The starting design is an antibody Fv whose VH CDR3 and VL loops rest against helices and adjoining loops of the STAS domain of high affinity sulfate transporter 1 from Stylosanthes hamata.

Starting design: VH: QITLKESGPTLVKPTQTLTLTCTFSGFSLSSTDIRLSWIRQPPGKALEWLALINLGGKNINNPSLKSRLTVTKDTSKNQVVLTMTNMDPVDTATYYCARVGRVALIMYWGQGTLVTVSS VL: DIQMTQSPSSLSTSVGDRVTITCRASQGIFLFLAWYQQKPGKAPKLLIYEATSLRSGVASRFSGSGSGTDFTFTISSLQPEDVATYFCQQLDDYPWTFGQGTKLEIK

Target: QYPKAAQIPGMLIIRVDSAIYFSNSNYIKERILRWLIDEGAQRTESELPEIQHLITEMSPVPDIDTSGIHAFEELYKTLQKREVQLILANPGPVVIEKLHASKLTELIGEDKIFLTVADAVATY

Modelled complex:
């Protein structure tokens, strides 16, 4: 089962559907990047707007550990080089607490974390 | 369809400044989606990346050449300009401009222009 | 700078043969590697992006594999029109760097 992509100009929405622990964190990061890049290539070759925002919908993510946090830090850094904003939507209370404790929310920006995908889409 | 074409002198004397222009169509440089890169290839040798214009017009130059390179854009003419100072015979190469995809980094190359540096 | 070491530097083989070319990066670059074909007097043509993804319109006999530091480019059955120089490029970090190329010829 793979993340569902939405067809909004300048945006790619990916749903993460498992806890993010050391055993799968690199796989999840790599899968997100492959999806982003393949979609980016297709939009570029179709002369559609380039992806400027990657929205990760996190409601199915019940928990995240330090390896998962590191994987998202690496994802953020890769996206920064590509001038793509990383946006988090619907993180559950356990996940949001761990994001704050780890300083990942400072790195990404508090204004890039949304209660819903709809709010994120409306903002950008 | 996006097209790119390099133009400029084919012969430059040592110590002179090279100015090359990349002209493109099929998109607008005023769009913040567009990234352009300069690459060169000396005859029979490996390609060398020179510079990238990133979103917002900020340049990233190859550190080995950064004091010699200036890349500017002219959105009214859909042009990007490479200026390279103090040319030397070792700078003889085919110079390419390329559009670079933002996310996938797919490069769409111009046809290239040979620049010879000699007395 | 990330150094890309490509091998072999040249290769001569027969139509129908399988061709394998490798690139090694001096540090991990994940999948941020492209493979190009270049014919004399022409600009490079992108065949494979992100190490493994075949660009639209490129023949299916071309493929790429690998991740991290070791990457492989394969032509499953060499055709006469595949005579060219092939090279890799890393796009993980600036300056973006290229392998020195592999000149492919038919015996």
């Amino acid at each position: 089962q793979y993340p569902k992509a939405a067809q909004i100009p300048g945006m790619l929405i990916i749903r993460v559907d498992s806890a993010i622990y050391f055993s799968n964190s690199n796989y999840i990061k790599e899968r997100i990047l492959r999806w982003l890049i393949d979609e980016g290539a297709q939009r570029t070759e179709s002369e559609l707007p380039e992806i400027q925002h990657l929205i990760t919908e996190m409601s199915p993510v019940p928990d995240i550990d330090t390896s998962g946090i590191h994987a998202f830090e690496e994802l953020y850094k890769t996206l920064q080089k590509r001038e793509v904003q990383l946006i988090l939507a619907n993180p559950g209370p356990v996940v949001i607490e761990k994001l704050h404790a780890s300083k990942l929310t400072e790195l990404i920006g508090e204004d890039k974390i949304f209660l819903t995908v709809a709010d994120a889409v409306a903002t950008y | 369809q996006i097209t790119l074409k390099e133009s400029g002198p084919t012969l430059v004397k040592p110590t002179q400044t090279l100015t090359l222009t990349c002209t493109f169509s099929g998109f607008s440089l005023s769009s913040t989606d567009i990234r352009l890169s300069w690459i060169r290839q000396p005859p029979g040798k490996a390609l060398e990346w020179l510079a990238l214009i990133n979103l917002g017009g900020k340049n990233i130059n190859n550190p080995s050449l950064k004091s010699r390179l200036t890349v500017t854009k002219d959105t009214s003419k859909n042009q990007v300009v490479l200026t390279m100072t103090n040319m030397d015979p070792v700078d003889t190469a085919t110079y390419y401009c390329a559009r670079v995809g933002r996310v996938a980094l797919i490069m769409y190359w111009g046809q290239g222009t040979l620049v010879t540096v000699s007395s | 700078d990330i150094q890309m070491t490509q091998s072999p530097s040249s290769l001569s083989t027969s139509v129908g043969d399988r061709v394998t070319i490798t690139c090694r990066a001096s540090q991990g670059i994940f999948l941020f590697l492209a493979w190009y074909q270049q014919k004399p007097g022409k600009a490079p043509k992108l065949l494979i992006y992100e190490a493994t993804s075949l660009r639209s319109g490129v023949a299916s006999r071309f493929s790429g594999s690998g991740s991290g530091t070791d990457f492989t480019f394969t032509i499953s059955s060499l055709q006469p029109e595949d005579v060219a120089t092939y090279f890799c490029q890393q796009l993980d970090d600036y300056p973006w760097t290229f392998g020195q190329g592999t000149k492919l010829e038919i015996k």

Numbering is sequential along each chain. Binder residues are marked VH or VL, and unmarked residues are the target's. VH V103 lies against L36, I37 and G40, while VH R102 reaches E50, Q52 and E83. VL F30 covers E30 and L33, and salt bridges join VH R99 to E50, VL R55 to E45 and VL D93 to K81.

All structures and effects of edits here come from computational prediction, not measurement. Each candidate is made from, and compared with, the best so far, called the working design.

What does R to Y at VH position 99 do? Predicted affinity is unchanged. A hydrogen bond to E50 replaces the salt bridge, suggesting that the charge is dispensable.

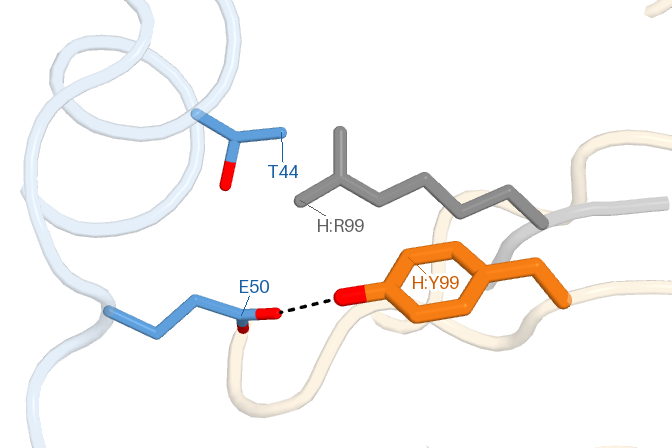
R to Y at VH position 99 is shown near T44 and E50, with the old side chain gray, the new one orange and target residues blue. Here and below, any dashes link polar atoms that lie close in one sampled model; some don't hold up in repeat predictions, and the text doesn't count them.

How does G to A at VH position 101 fare? The calculation has no clear preference. Alanine, like glycine, only grazes T44 and E50, and the VH R99 salt bridge is lost as hydrogen bonds form elsewhere.

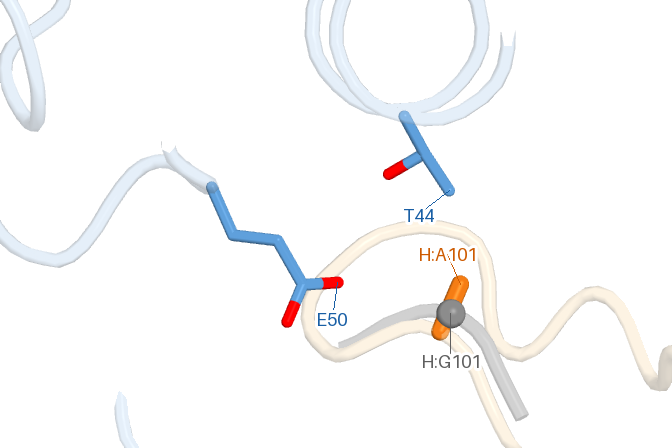
G to A at VH position 101 appears with T44 and E50.

What about G to I at VH position 101? Predicted affinity holds level. The larger side chain settles against T44, but VH R102 loses close contact with E50 and E83, possibly offsetting the gain.

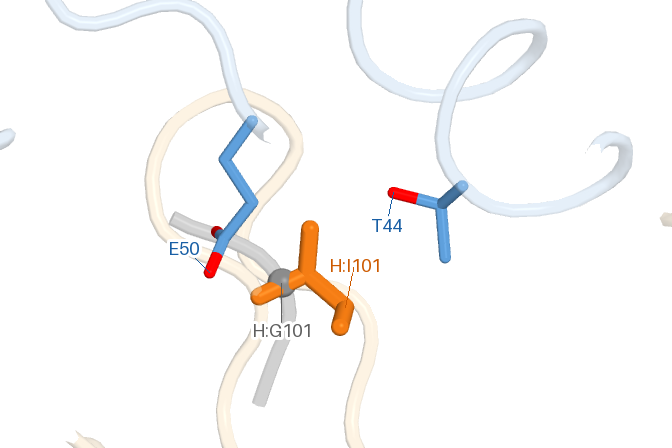
G to I at VH position 101 appears with T44 and E50.

What follows from R to L at VH position 99? Predicted affinity stays about the same. Leucine gives up the E50 salt bridge and finds no lasting contact, so this position seems to contribute little.

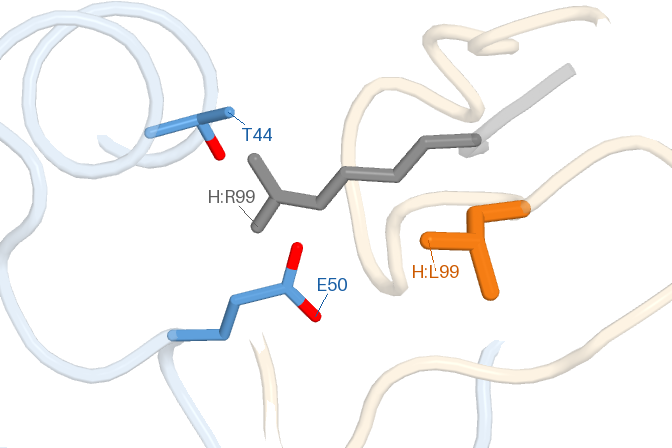
R to L at VH position 99 is drawn with T44 and E50.

How does V to F at VH position 103 compare? The candidate is neither favored nor disfavored by the calculation. The ring keeps L36 and I37 and extends to L79 and V84, but the backbone hydrogen bond to R82 disappears, perhaps cancelling the added hydrophobic contact.

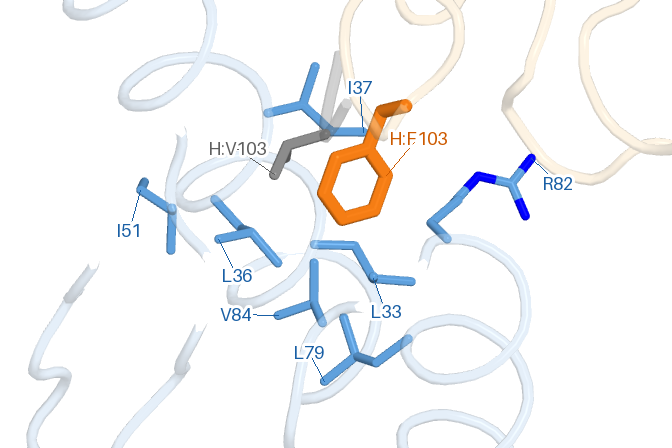
V to F at VH position 103 is shown among L36, I37, L79, R82 and V84.

What comes of K to Q at VH position 58 with F to L at VL position 30? Predicted affinity is essentially unchanged. Neither residue at VH position 58 engages the target. VL L30 only brushes E30 and L33, where the ring rested, while VL F32 picks up L33.

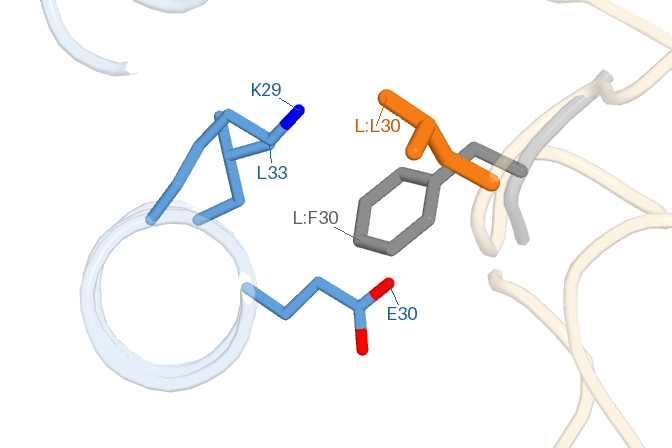
F to L at VL position 30 appears with K29, E30 and L33.

What does D to Q at VL position 92 do? Predicted affinity decreases. Both residues make a backbone hydrogen bond to K81, so the contacts do not explain the drop, though losing a negative charge near that lysine may matter.

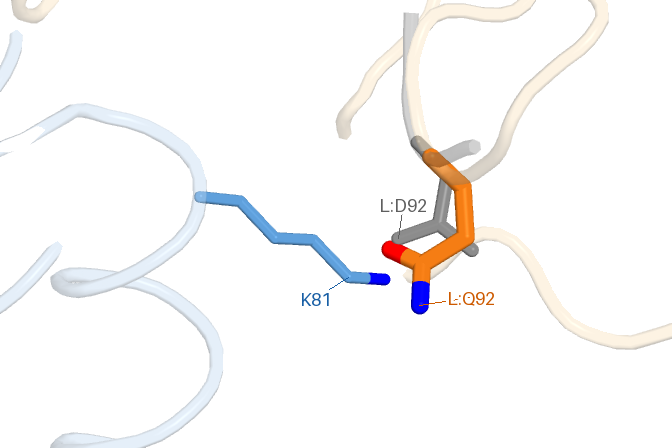
D to Q at VL position 92 is drawn beside K81.

How does G to L at VH position 101 fare with L to D at VL position 91? The pair is favored by the calculation, and both edits enter the working design. Where leucine hardly reached R82, VL D91 makes a salt bridge and a backbone hydrogen bond. VH L101 merely grazes E50. The R82 contacts are a plausible cause, but the binder also shifts, and neither edit is tested alone.

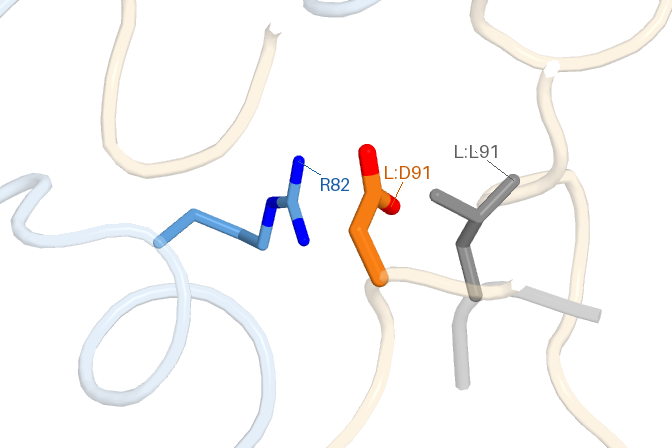
L to D at VL position 91 is drawn beside R82.

What about Y to F at VL position 94? Predicted affinity holds steady. Neither ring has a lasting target contact, so the hydroxyl probably matters little.

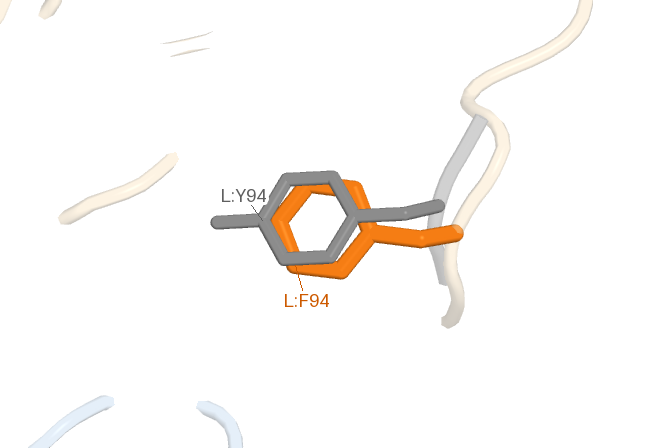
Y to F at VL position 94 is shown with no target residue close enough to draw.

What follows from D to Y at VL position 91? The calculation rates the two alike, and aspartate stays. Tyrosine loses the salt bridge to R82 but keeps the backbone hydrogen bond, which suggests that charge is not essential here.

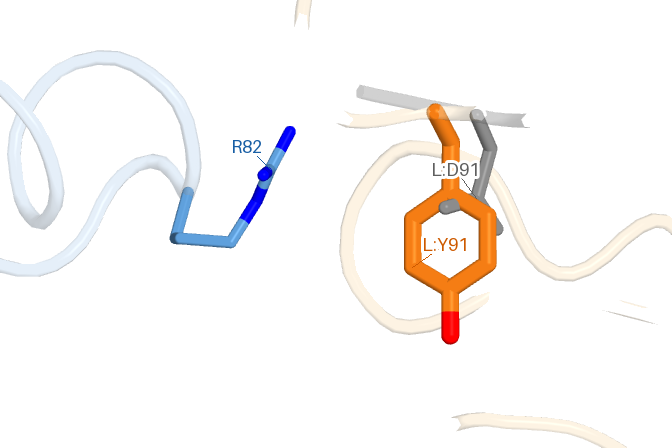
D to Y at VL position 91 appears with R82.

How does L to F at VL position 31 compare? Predicted affinity increases, and the edit is carried forward. Leucine touched R34 and I37, whereas phenylalanine also spans E30 and L33, its broad ring probably covering this helix face more fully. The binder shifts too, restoring the salt bridge from VH R99 to E50.

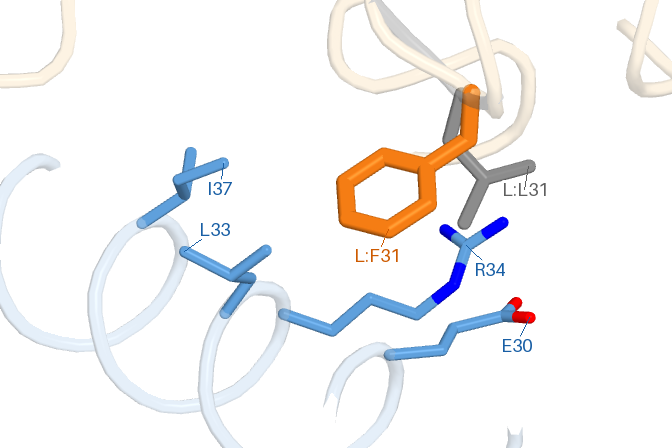
L to F at VL position 31 is shown with E30, L33, R34 and I37, the old binder laid onto the new pose.

What comes of V to G at VH position 103 with R to Y at VL position 55? Predicted affinity decreases sharply. VH G103 makes a backbone hydrogen bond to R82 but has no side chain to cover L36 and I37, and VL Y55 turns the E45 salt bridge into a hydrogen bond. Either loss, or both, could be responsible.

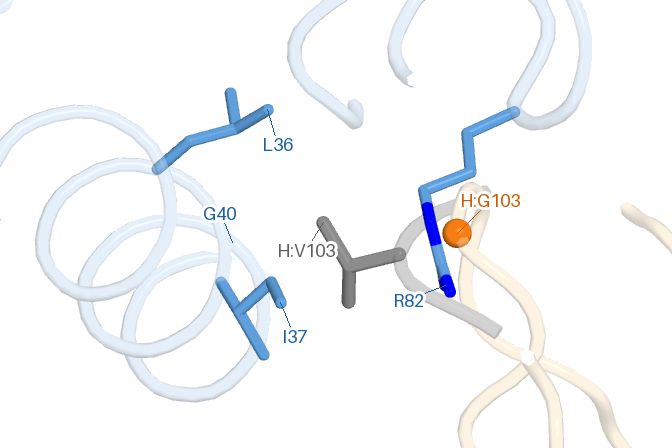
V to G at VH position 103 appears with L36, I37, G40 and R82.

What happens with F to Y at VL position 31 and D to L at VL position 91? This candidate is strongly disfavored by the calculation. VL Y31 retains only R34, perhaps because its hydroxyl suits the hydrophobic patch poorly, and VL L91 lets go of R82. The two effects cannot be separated.

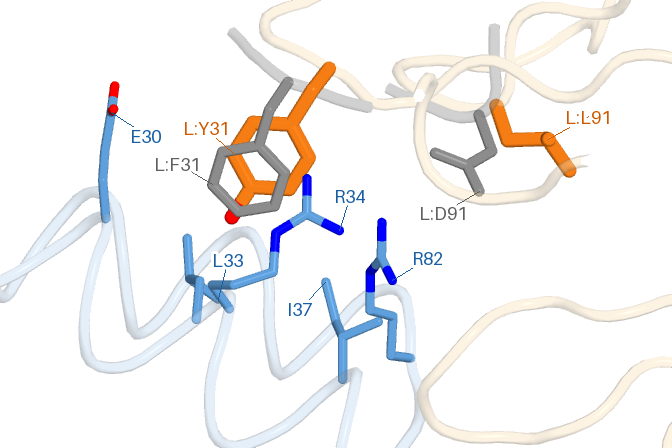
F to Y at VL position 31 and D to L at VL position 91 appear with E30, L33, R34, I37 and R82.

What does N to G at VH position 54 do? Predicted affinity is about the same. The asparagine's hydrogen bond to E83 goes, but VH R35 and VH L55 take up that glutamate and may compensate.

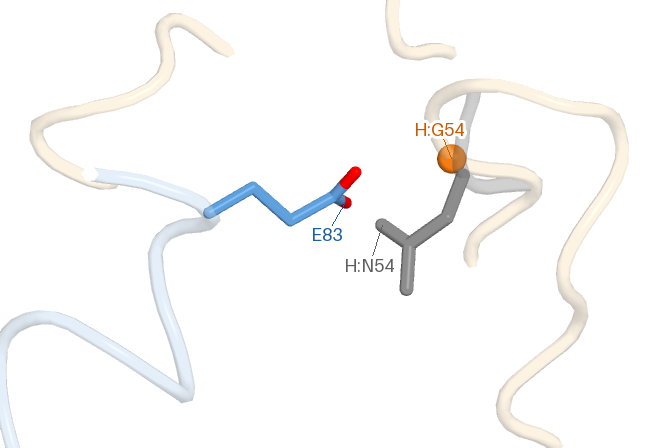
N to G at VH position 54 is drawn beside E83.

How does A to I at VH position 104 fare? Predicted affinity increases slightly, and the edit joins the working design. Alanine only skimmed R82, while the larger, hydrophobic isoleucine rests on A41 and T44. VH R35 gains contacts from K81 to E83, but the VH R99 salt bridge and VH N54 hydrogen bond are lost, which may limit the benefit.

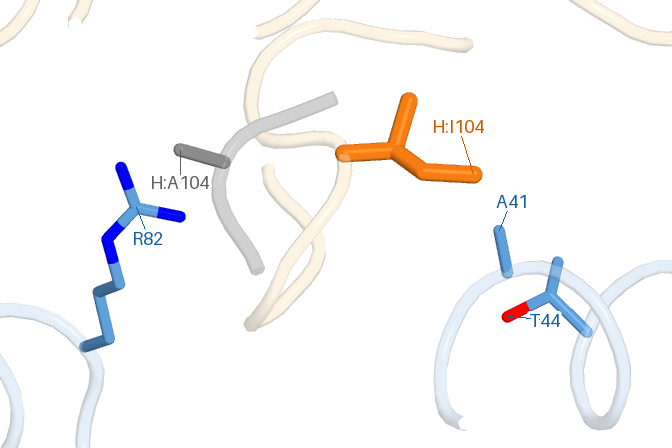
A to I at VH position 104 is shown with A41, T44 and R82.

What about S to R at VL position 53? It is disfavored by the calculation. Serine hydrogen-bonded to R34, whereas arginine brings its own positive charge alongside that residue. The repulsion may outweigh a new salt bridge to D38.

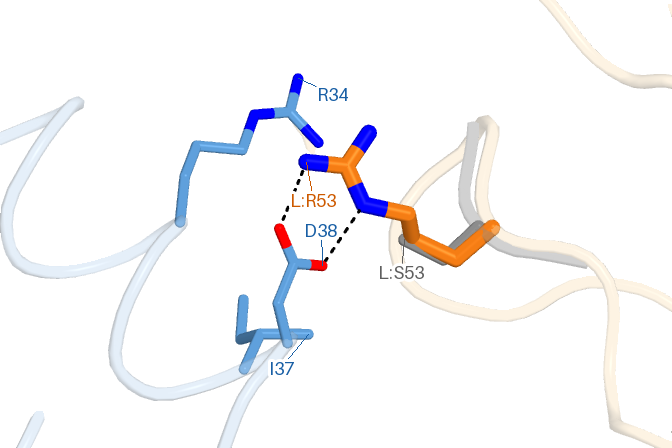
S to R at VL position 53 appears with R34, I37 and D38.

What follows from R to Y at VH position 102? Predicted affinity decreases. Arginine formed a salt bridge with E50 and a hydrogen bond to the E83 backbone. Tyrosine lies toward L36, I37 and I51 instead, the binder shifts, and VH R35 loses its hold from K81 to E83. The new contacts apparently cannot replace that polar network.

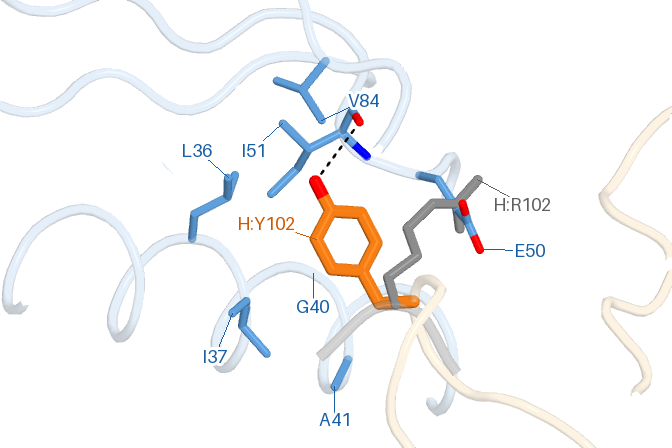
R to Y at VH position 102 is shown with L36, I37, E50 and I51, the old binder laid onto the new pose.

The best design overall carries G to L at VH position 101, A to I at VH position 104, L to F at VL position 31 and L to D at VL position 91. Its predicted affinity is far higher than the starting design's, and its interface is modelled with confidence.

Final design: VH: QITLKESGPTLVKPTQTLTLTCTFSGFSLSSTDIRLSWIRQPPGKALEWLALINLGGKNINNPSLKSRLTVTKDTSKNQVVLTMTNMDPVDTATYYCARVLRVILIMYWGQGTLVTVSS VL: DIQMTQSPSSLSTSVGDRVTITCRASQGIFFFLAWYQQKPGKAPKLLIYEATSLRSGVASRFSGSGSGTDFTFTISSLQPEDVATYFCQQDDDYPWTFGQGTKLEIK

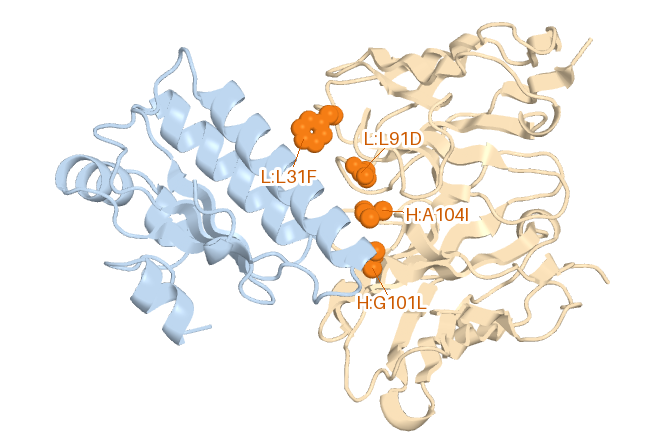
The whole final complex is shown with the target pale blue, the binder pale orange and side chains that differ from the start as orange spheres.

Against this target, the predictions favor hydrophobic cover along the helix from E30 to T44: phenylalanine at VL position 31, valine or phenylalanine at VH position 103 and, by a small margin, isoleucine at VH position 104. Around E50 and K81 to E83 they favor polar contacts, with arginine at VH position 102, aspartate at VL position 92 and a residue at VL position 91 that engages R82, as both aspartate and tyrosine do. VH positions 54, 99 and 101 and VL position 94 tolerate the substitutions tried.

The calculation argues against a positive charge at VL position 53 beside R34, and against trading VH R102 for tyrosine. Its largest penalties fall on paired edits that both uncover the hydrophobic patch around I37 and remove a salt bridge.